A minibinder for a DUF4259 domain-containing protein

The target is a DUF4259 domain-containing protein from Streptosporangiales, possibly one domain of a longer chain. Its binding site is made of helices and neighbouring loops, which the 93-residue minibinder faces with its first two helices.

Target sequence: MTRTQVDGRSVMGTWGPGPFQSDYAADFVDEVDAASLEAQVELVSSTLHEMARSTGRIPDGAEGVAAAALVAGQCPGGESYATDEGAPKRPLPSFPTELRAVAAAAMTRALDRDSGMGDGWVEAGEAAAWRAEVERIRTLLLQADGAKPHR

Starting binder: SELERLIVKYEYRFQRLTKERKRQLKALPPSYEEQKEQRAFLRELHKLFYKVVDEFLEKGSPKGLDKKMEKVFKEIDKKFKKFYKEQKKIAAQ

Computed backbone of the complex, before any changes:
Amino acid sequence: MTRTQVDGRSVMGTWGPGPFQSDYAADFVDEVDAASLEAQVELVSSTLHEMARSTGRIPDGAEGVAAAALVAGQCPGGESYATDEGAPKRPLPSFPTELRAVAAAAMTRALDRDSGMGDGWVEAGEAAAWRAEVERIRTLLLQADGAKPHR
Amino acid sequence: SELERLIVKYEYRFQRLTKERKRQLKALPPSYEEQKEQRAFLRELHKLFYKVVDEFLEKGSPKGLDKKMEKVFKEIDKKFKKFYKEQKKIAAQ
Repeated sequence: MTRTQVDGRSVMGTWGPGPFQSDYAADFVDEVDAASLEAQVELVSSTLHEMARSTGRIPDGAEGVAAAALVAGQCPGGESYATDEGAPKRPLPSFPTELRAVAAAAMTRALDRDSGMGDGWVEAGEAAAWRAEVERIRTLLLQADGAKPHR
Repeated sequence: SELERLIVKYEYRFQRLTKERKRQLKALPPSYEEQKEQRAFLRELHKLFYKVVDEFLEKGSPKGLDKKMEKVFKEIDKKFKKFYKEQKKIAAQ
């Protein structure tokens, strides 16, 4: 068998449960890398707002998880998302801190069963790893957002 | 600068357009092979748009930018209509 590792990634252009480990996420990162600083913020923000407001299936969901990971990369404990192999190559501007709550809401939508985002995994272990990754991103965002009330 | 402000304006327009087009394509819905084709097609549109941006950033002047952008957005629309028609035809099979 000469194919690269046969697992959940081969069917969907996905090679792992991480936020940058799919063709859709990689294409989103390329769009971010190409944009001006202002347009980078708008691209991330609009992706998260649309996902957070969505109902039912989320066809662009992998892009939203990638966007949330970029916001989490600017939060305590999430710094590795900023330097991940698949992350944008250019430095990103500071995102508005209010995006943390929007990104967390988008991750809540990703975890809802009606989103369809958990349905594509061949291996149960990878599906669980994906959910854990999304939950970790959501937790980092909520912890950073909750820290805003500190004096 | 005025050039940077105009480029950002067109970037916002391009972003909104491509998000709408992505939703239309995914709603068909595509097979795995069609997903690959859709991603390649969207990269082609991105390349067309940023070719104009890069040209004007190199020139350092906004003169002629509006006309070039209207031309490229018309080309993008024409290419999308053709591509969408072909994808929709395949999805009906």

Every gain, loss or lack of effect described here is a computed estimate rather than a measurement, as is every structure. Each trial makes one mutation in the reference, the best binder so far, and is judged against it.

1. Q: What does Y50A do in binder helix 2? A: It scores below the reference. Tyr50 rests against target Ala34, and alanine probably cannot reach as far as the ring does. The variant has no reliably predicted placement on the target, so its contacts are unknown.

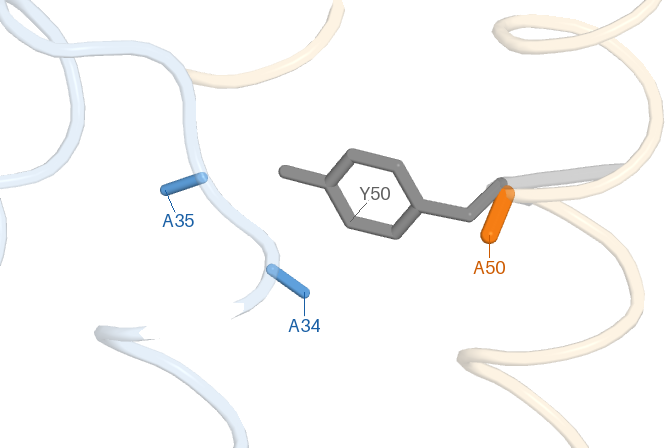
Y50A overlaid on the reference pose, with the old side chain gray, the new one orange, and target Ala34 and Ala35 blue. The close-ups each come from a single predicted structure, whose polar contacts are dashed; some don't hold up in repeat predictions, and the text doesn't count them.

2. Q: How does K22S, in helix 1, fare? A: It is predicted to impair binding. Lys22 forms salt bridges with target Glu31 and Glu63. Serine's contacts cannot be assigned with confidence, but a short, neutral side chain would give up both charge pairs.

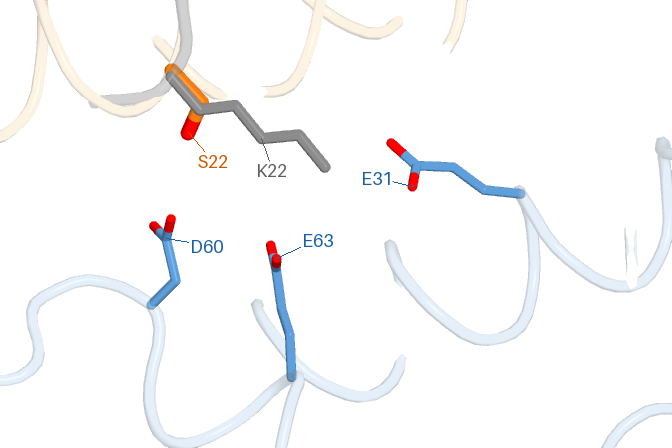
K22S overlaid on the reference pose, near target Glu31, Asp60 and Glu63.

3. Q: What follows from E11V, earlier in that helix? A: The mutation is predicted to be deleterious. Glu11 hydrogen-bonds to both the backbone and side chain of target Ser36 and touches Ala39. Valine's side chain cannot form hydrogen bonds, a likely cause, although the variant's binding geometry is unresolved.

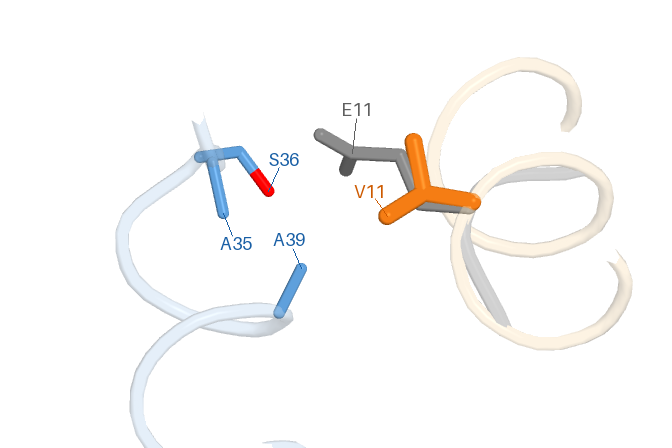
E11V on the reference pose, beside target Ala35, Ser36 and Ala39.

4. Q: What is the effect of K22H? A: This variant scores below the reference and cannot be placed dependably. Histidine is shorter than lysine and mostly uncharged at neutral pH, so it is presumably a poor partner for target Glu31 and Glu63.

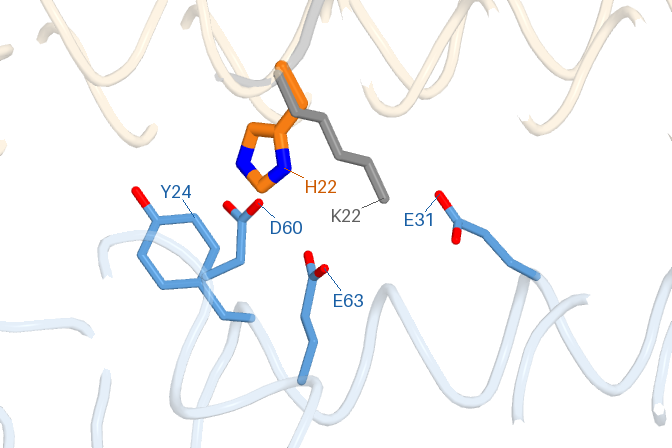
K22H on the reference pose, with target Tyr24, Glu31, Asp60 and Glu63.

5. Q: What happens with Q15N in helix 1? A: It is predicted to impair binding. Gln15 hydrogen-bonds to the backbone of target Ala39 and lies against Leu43. Asparagine keeps the amide but is one carbon shorter and may fall short of these partners; there is no trustworthy model of the complex to check.

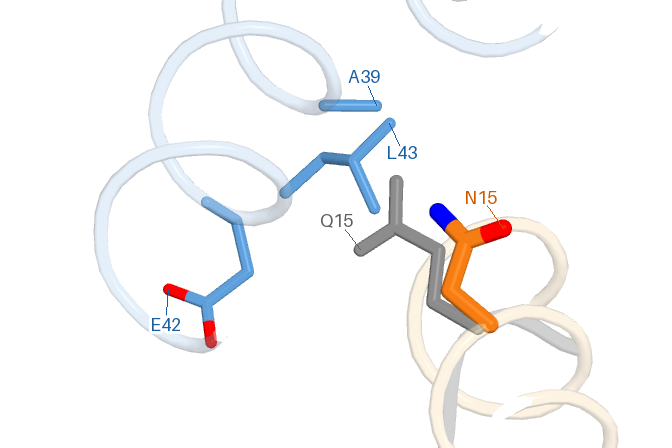
Q15N on the reference pose, facing target Ala39, Glu42 and Leu43.

6. Q: How does K26R, further along helix 1, compare? A: It scores far above the starting binder and becomes the reference. Lys26 lay against target Tyr24, Pro59 and Asp60, forming a salt bridge with the last. Arg26 keeps the Tyr24 contact and pairs instead with Asp27 and Glu63, suggesting that its broad guanidinium group suits this acidic cluster.

The binder also shifts, which may contribute. Its Tyr32 now touches target Gly13, and its Arg39 trades packing against Tyr24 for Ala26 and Asp27. Binder Lys19 leaves target Ser46, and binder Gln35 loses its hydrogen bond to Tyr24.

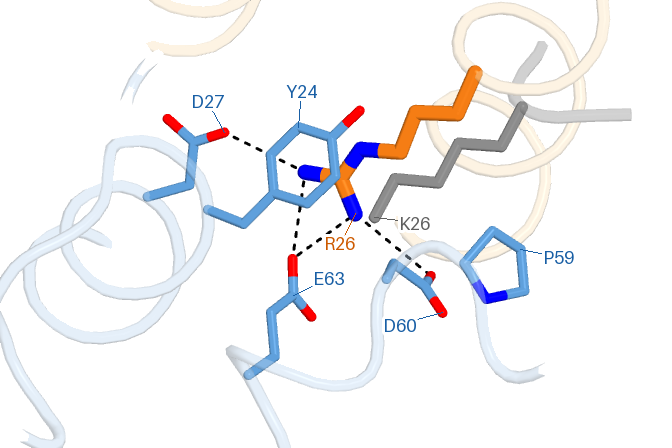
K26R among target Tyr24, Asp27, Pro59, Asp60 and Glu63.

7. Q: With Arg26 in place, what does Y50F do? A: It is predicted to be strongly deleterious. Tyr50 sits against target Ala34 and Ala35, and phenylalanine removes only its hydroxyl. No hydrogen bond to the target is seen for that group, and the variant's placement is uncertain, so the contacts do not explain the loss.

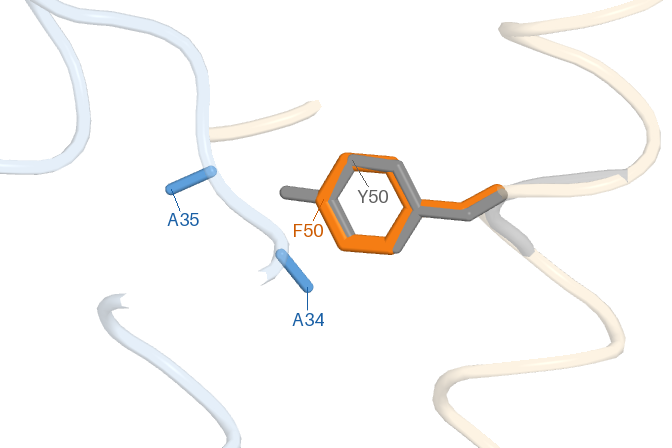
Y50F on the reference pose, next to target Ala34 and Ala35.

8. Q: Where does E11R stand? A: It scores far below the reference, with no clear binding arrangement. Glu11 touches target Ser36 and Ala39 and can accept hydrogen bonds from the serine. Arginine is a bulkier donor, so, taken with valine, it suggests that this position needs an acceptor.

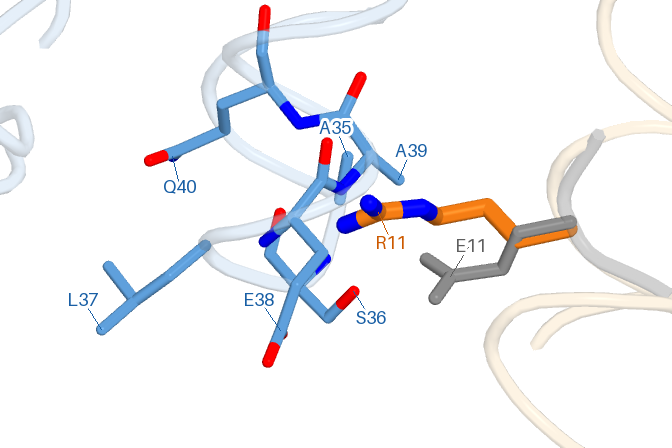
E11R on the reference pose, near target Ser36, Glu38 and Ala39.

9. Q: What comes of K22E? A: It is predicted to impair binding severely. The new contacts are undetermined, but a negative charge where lysine bridged target Glu31 and Glu63 would be expected to repel both. All three substitutions here point to a need for positive charge.

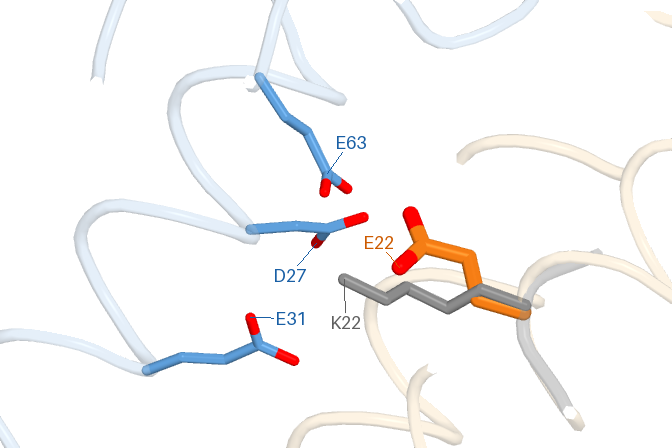
K22E on the reference pose, with target Asp27, Glu31 and Glu63.

10. Q: And Q15E? A: The variant scores far below the reference and has no dependable docked structure. Glutamate matches glutamine in size but cannot donate a hydrogen bond to the backbone of target Ala39. Its charge is probably also unwelcome beside the target's nonpolar Leu43 and acidic Glu42.

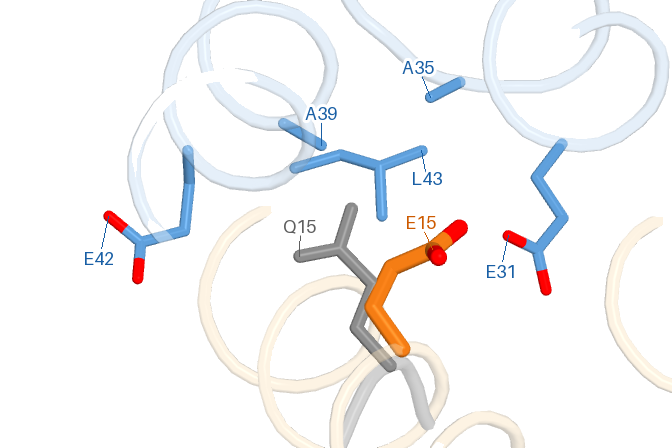
Q15E on the reference pose, facing target Ala39, Glu42 and Leu43.

11. Q: How does the binder respond to R26E? A: The mutation is predicted to be highly deleterious. Arg26 touches target Tyr24 and pairs with Asp27 and Glu63. Glutamate likely turns that attraction into repulsion, though where the variant would sit is unclear.

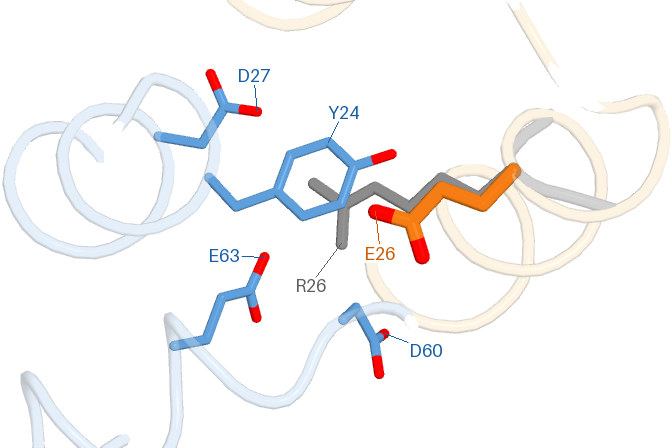
R26E on the reference pose, among target Tyr24, Asp27, Asp60 and Glu63.

12. Q: What does Q15F do? A: It is predicted to improve binding greatly, and Phe15 joins Arg26 in the reference. The hydrogen bond to target Ala39 is gone, and the ring lies against both Ala39 and Leu43. Covering this nonpolar patch appears to be worth more than the polar bond.

Elsewhere, binder Tyr12, Lys19 and Lys22 gain packing against target Ala39, Ser46 and Glu63, respectively. Binder Arg26 loses its salt bridge to Asp27, and binder Arg39 no longer packs against Ala26 or Asp27.

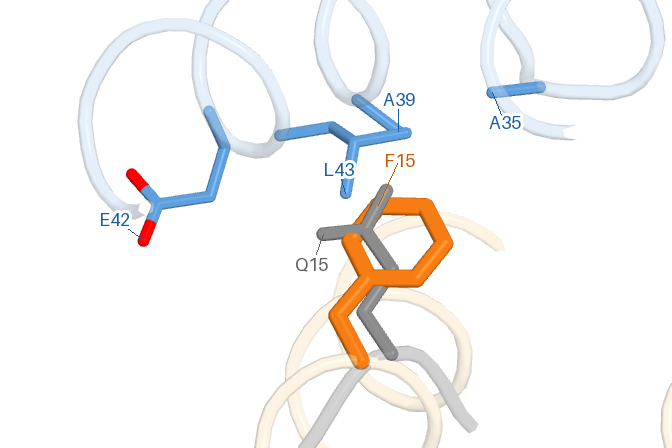
Q15F beside target Ala35, Ala39, Glu42 and Leu43.

13. Q: What about R43Q, in helix 2? A: It scores far below the reference. Arg43 forms a salt bridge with target Asp27, whereas Gln43 hydrogen-bonds to Asp30, and the binder moves. Binder Arg26 regains its bridge to Asp27, Gln35 meets target Tyr24, and Arg39 swaps packing against Asp23 for Ala26. Binder Lys19 and Lys22 lose their packing against Ser46 and Glu63. The new contacts apparently cannot make up for the lost charge pair and packing.

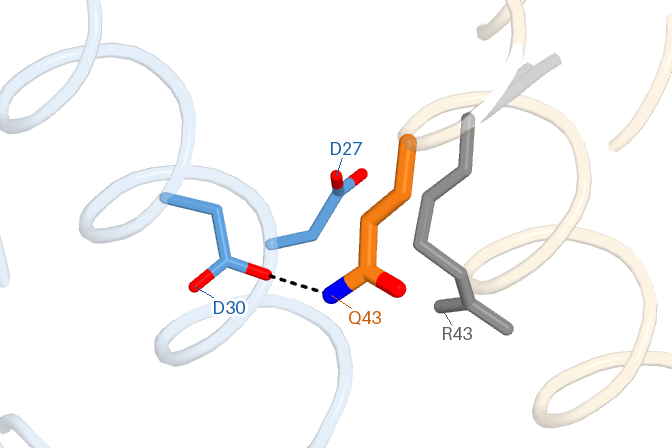
R43Q with target Asp27 and Asp30.

14. Q: How does F15I compare? A: It is predicted to be beneficial and is carried into the reference. Ile15 keeps phenylalanine's contacts with target Ala39 and Leu43 and adds Glu42, while binder Tyr12 loses touch with Ala39. A compact, branched side chain may fit this patch better than a flat ring.

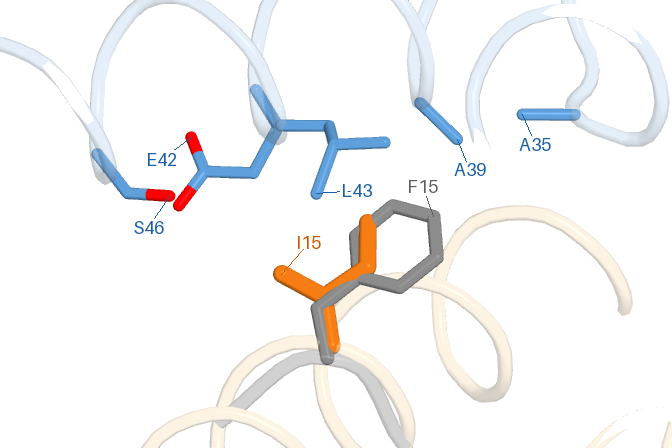
F15I near target Ala39, Glu42, Leu43 and Ser46.

15. Q: What results from Y12I in helix 1? A: It is predicted to be roughly neutral, so the reference keeps Tyr12. Either side chain rests against target Glu42, which suggests the aromatic ring is dispensable. Binder Arg16 gains a salt bridge to Glu42 with no evident net benefit.

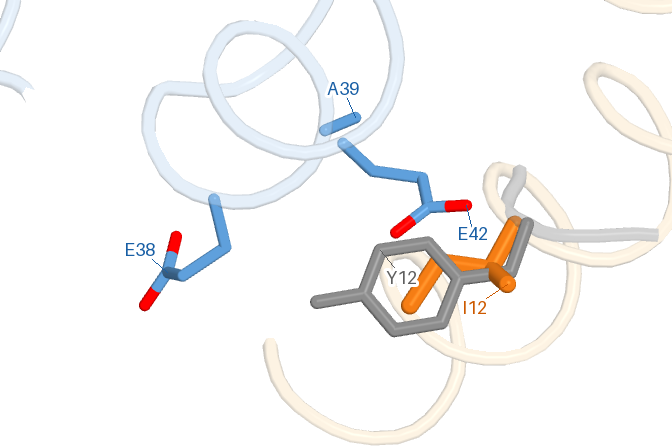
Y12I beside target Glu38, Ala39 and Glu42.

The best design overall carries K26R and Q15I. It scores far above the starting binder, and its interface is predicted with confidence.

Final binder: SELERLIVKYEYRFIRLTKERKRQLRALPPSYEEQKEQRAFLRELHKLFYKVVDEFLEKGSPKGLDKKMEKVFKEIDKKFKKFYKEQKKIAAQ

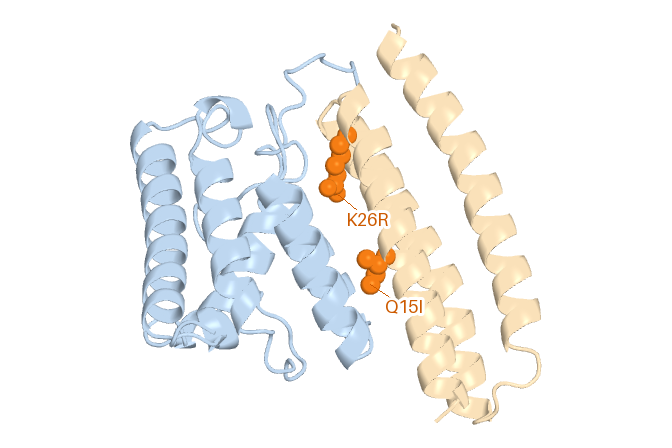
The final complex, with the target pale blue, the binder pale orange, and the side chains changed by Q15I and K26R as orange spheres.

What does this target want from a binder? The predictions favor long, positively charged side chains facing its acidic residues: binder Lys22 against target Glu31 and Glu63, Arg26 against Glu63 and the Tyr24 ring, and Arg43 against Asp27. At binder position 15 they favor a hydrophobic side chain over target Ala39 and Leu43, with isoleucine the best of those tried. They also favor keeping binder Glu11 as a hydrogen-bond acceptor for target Ser36, and Tyr50 against Ala34 and Ala35, while position 12 accepts tyrosine or isoleucine. Binder Val8, Lys19, Arg23, Tyr32 and Arg39 complete the modelled interface, but their importance is untested.

The predictions argue against acidic residues at binder positions 15, 22 and 26, removing the positive charge at 22 or 43, asparagine at 15, valine or arginine at 11, and replacing Tyr50 with alanine or even phenylalanine.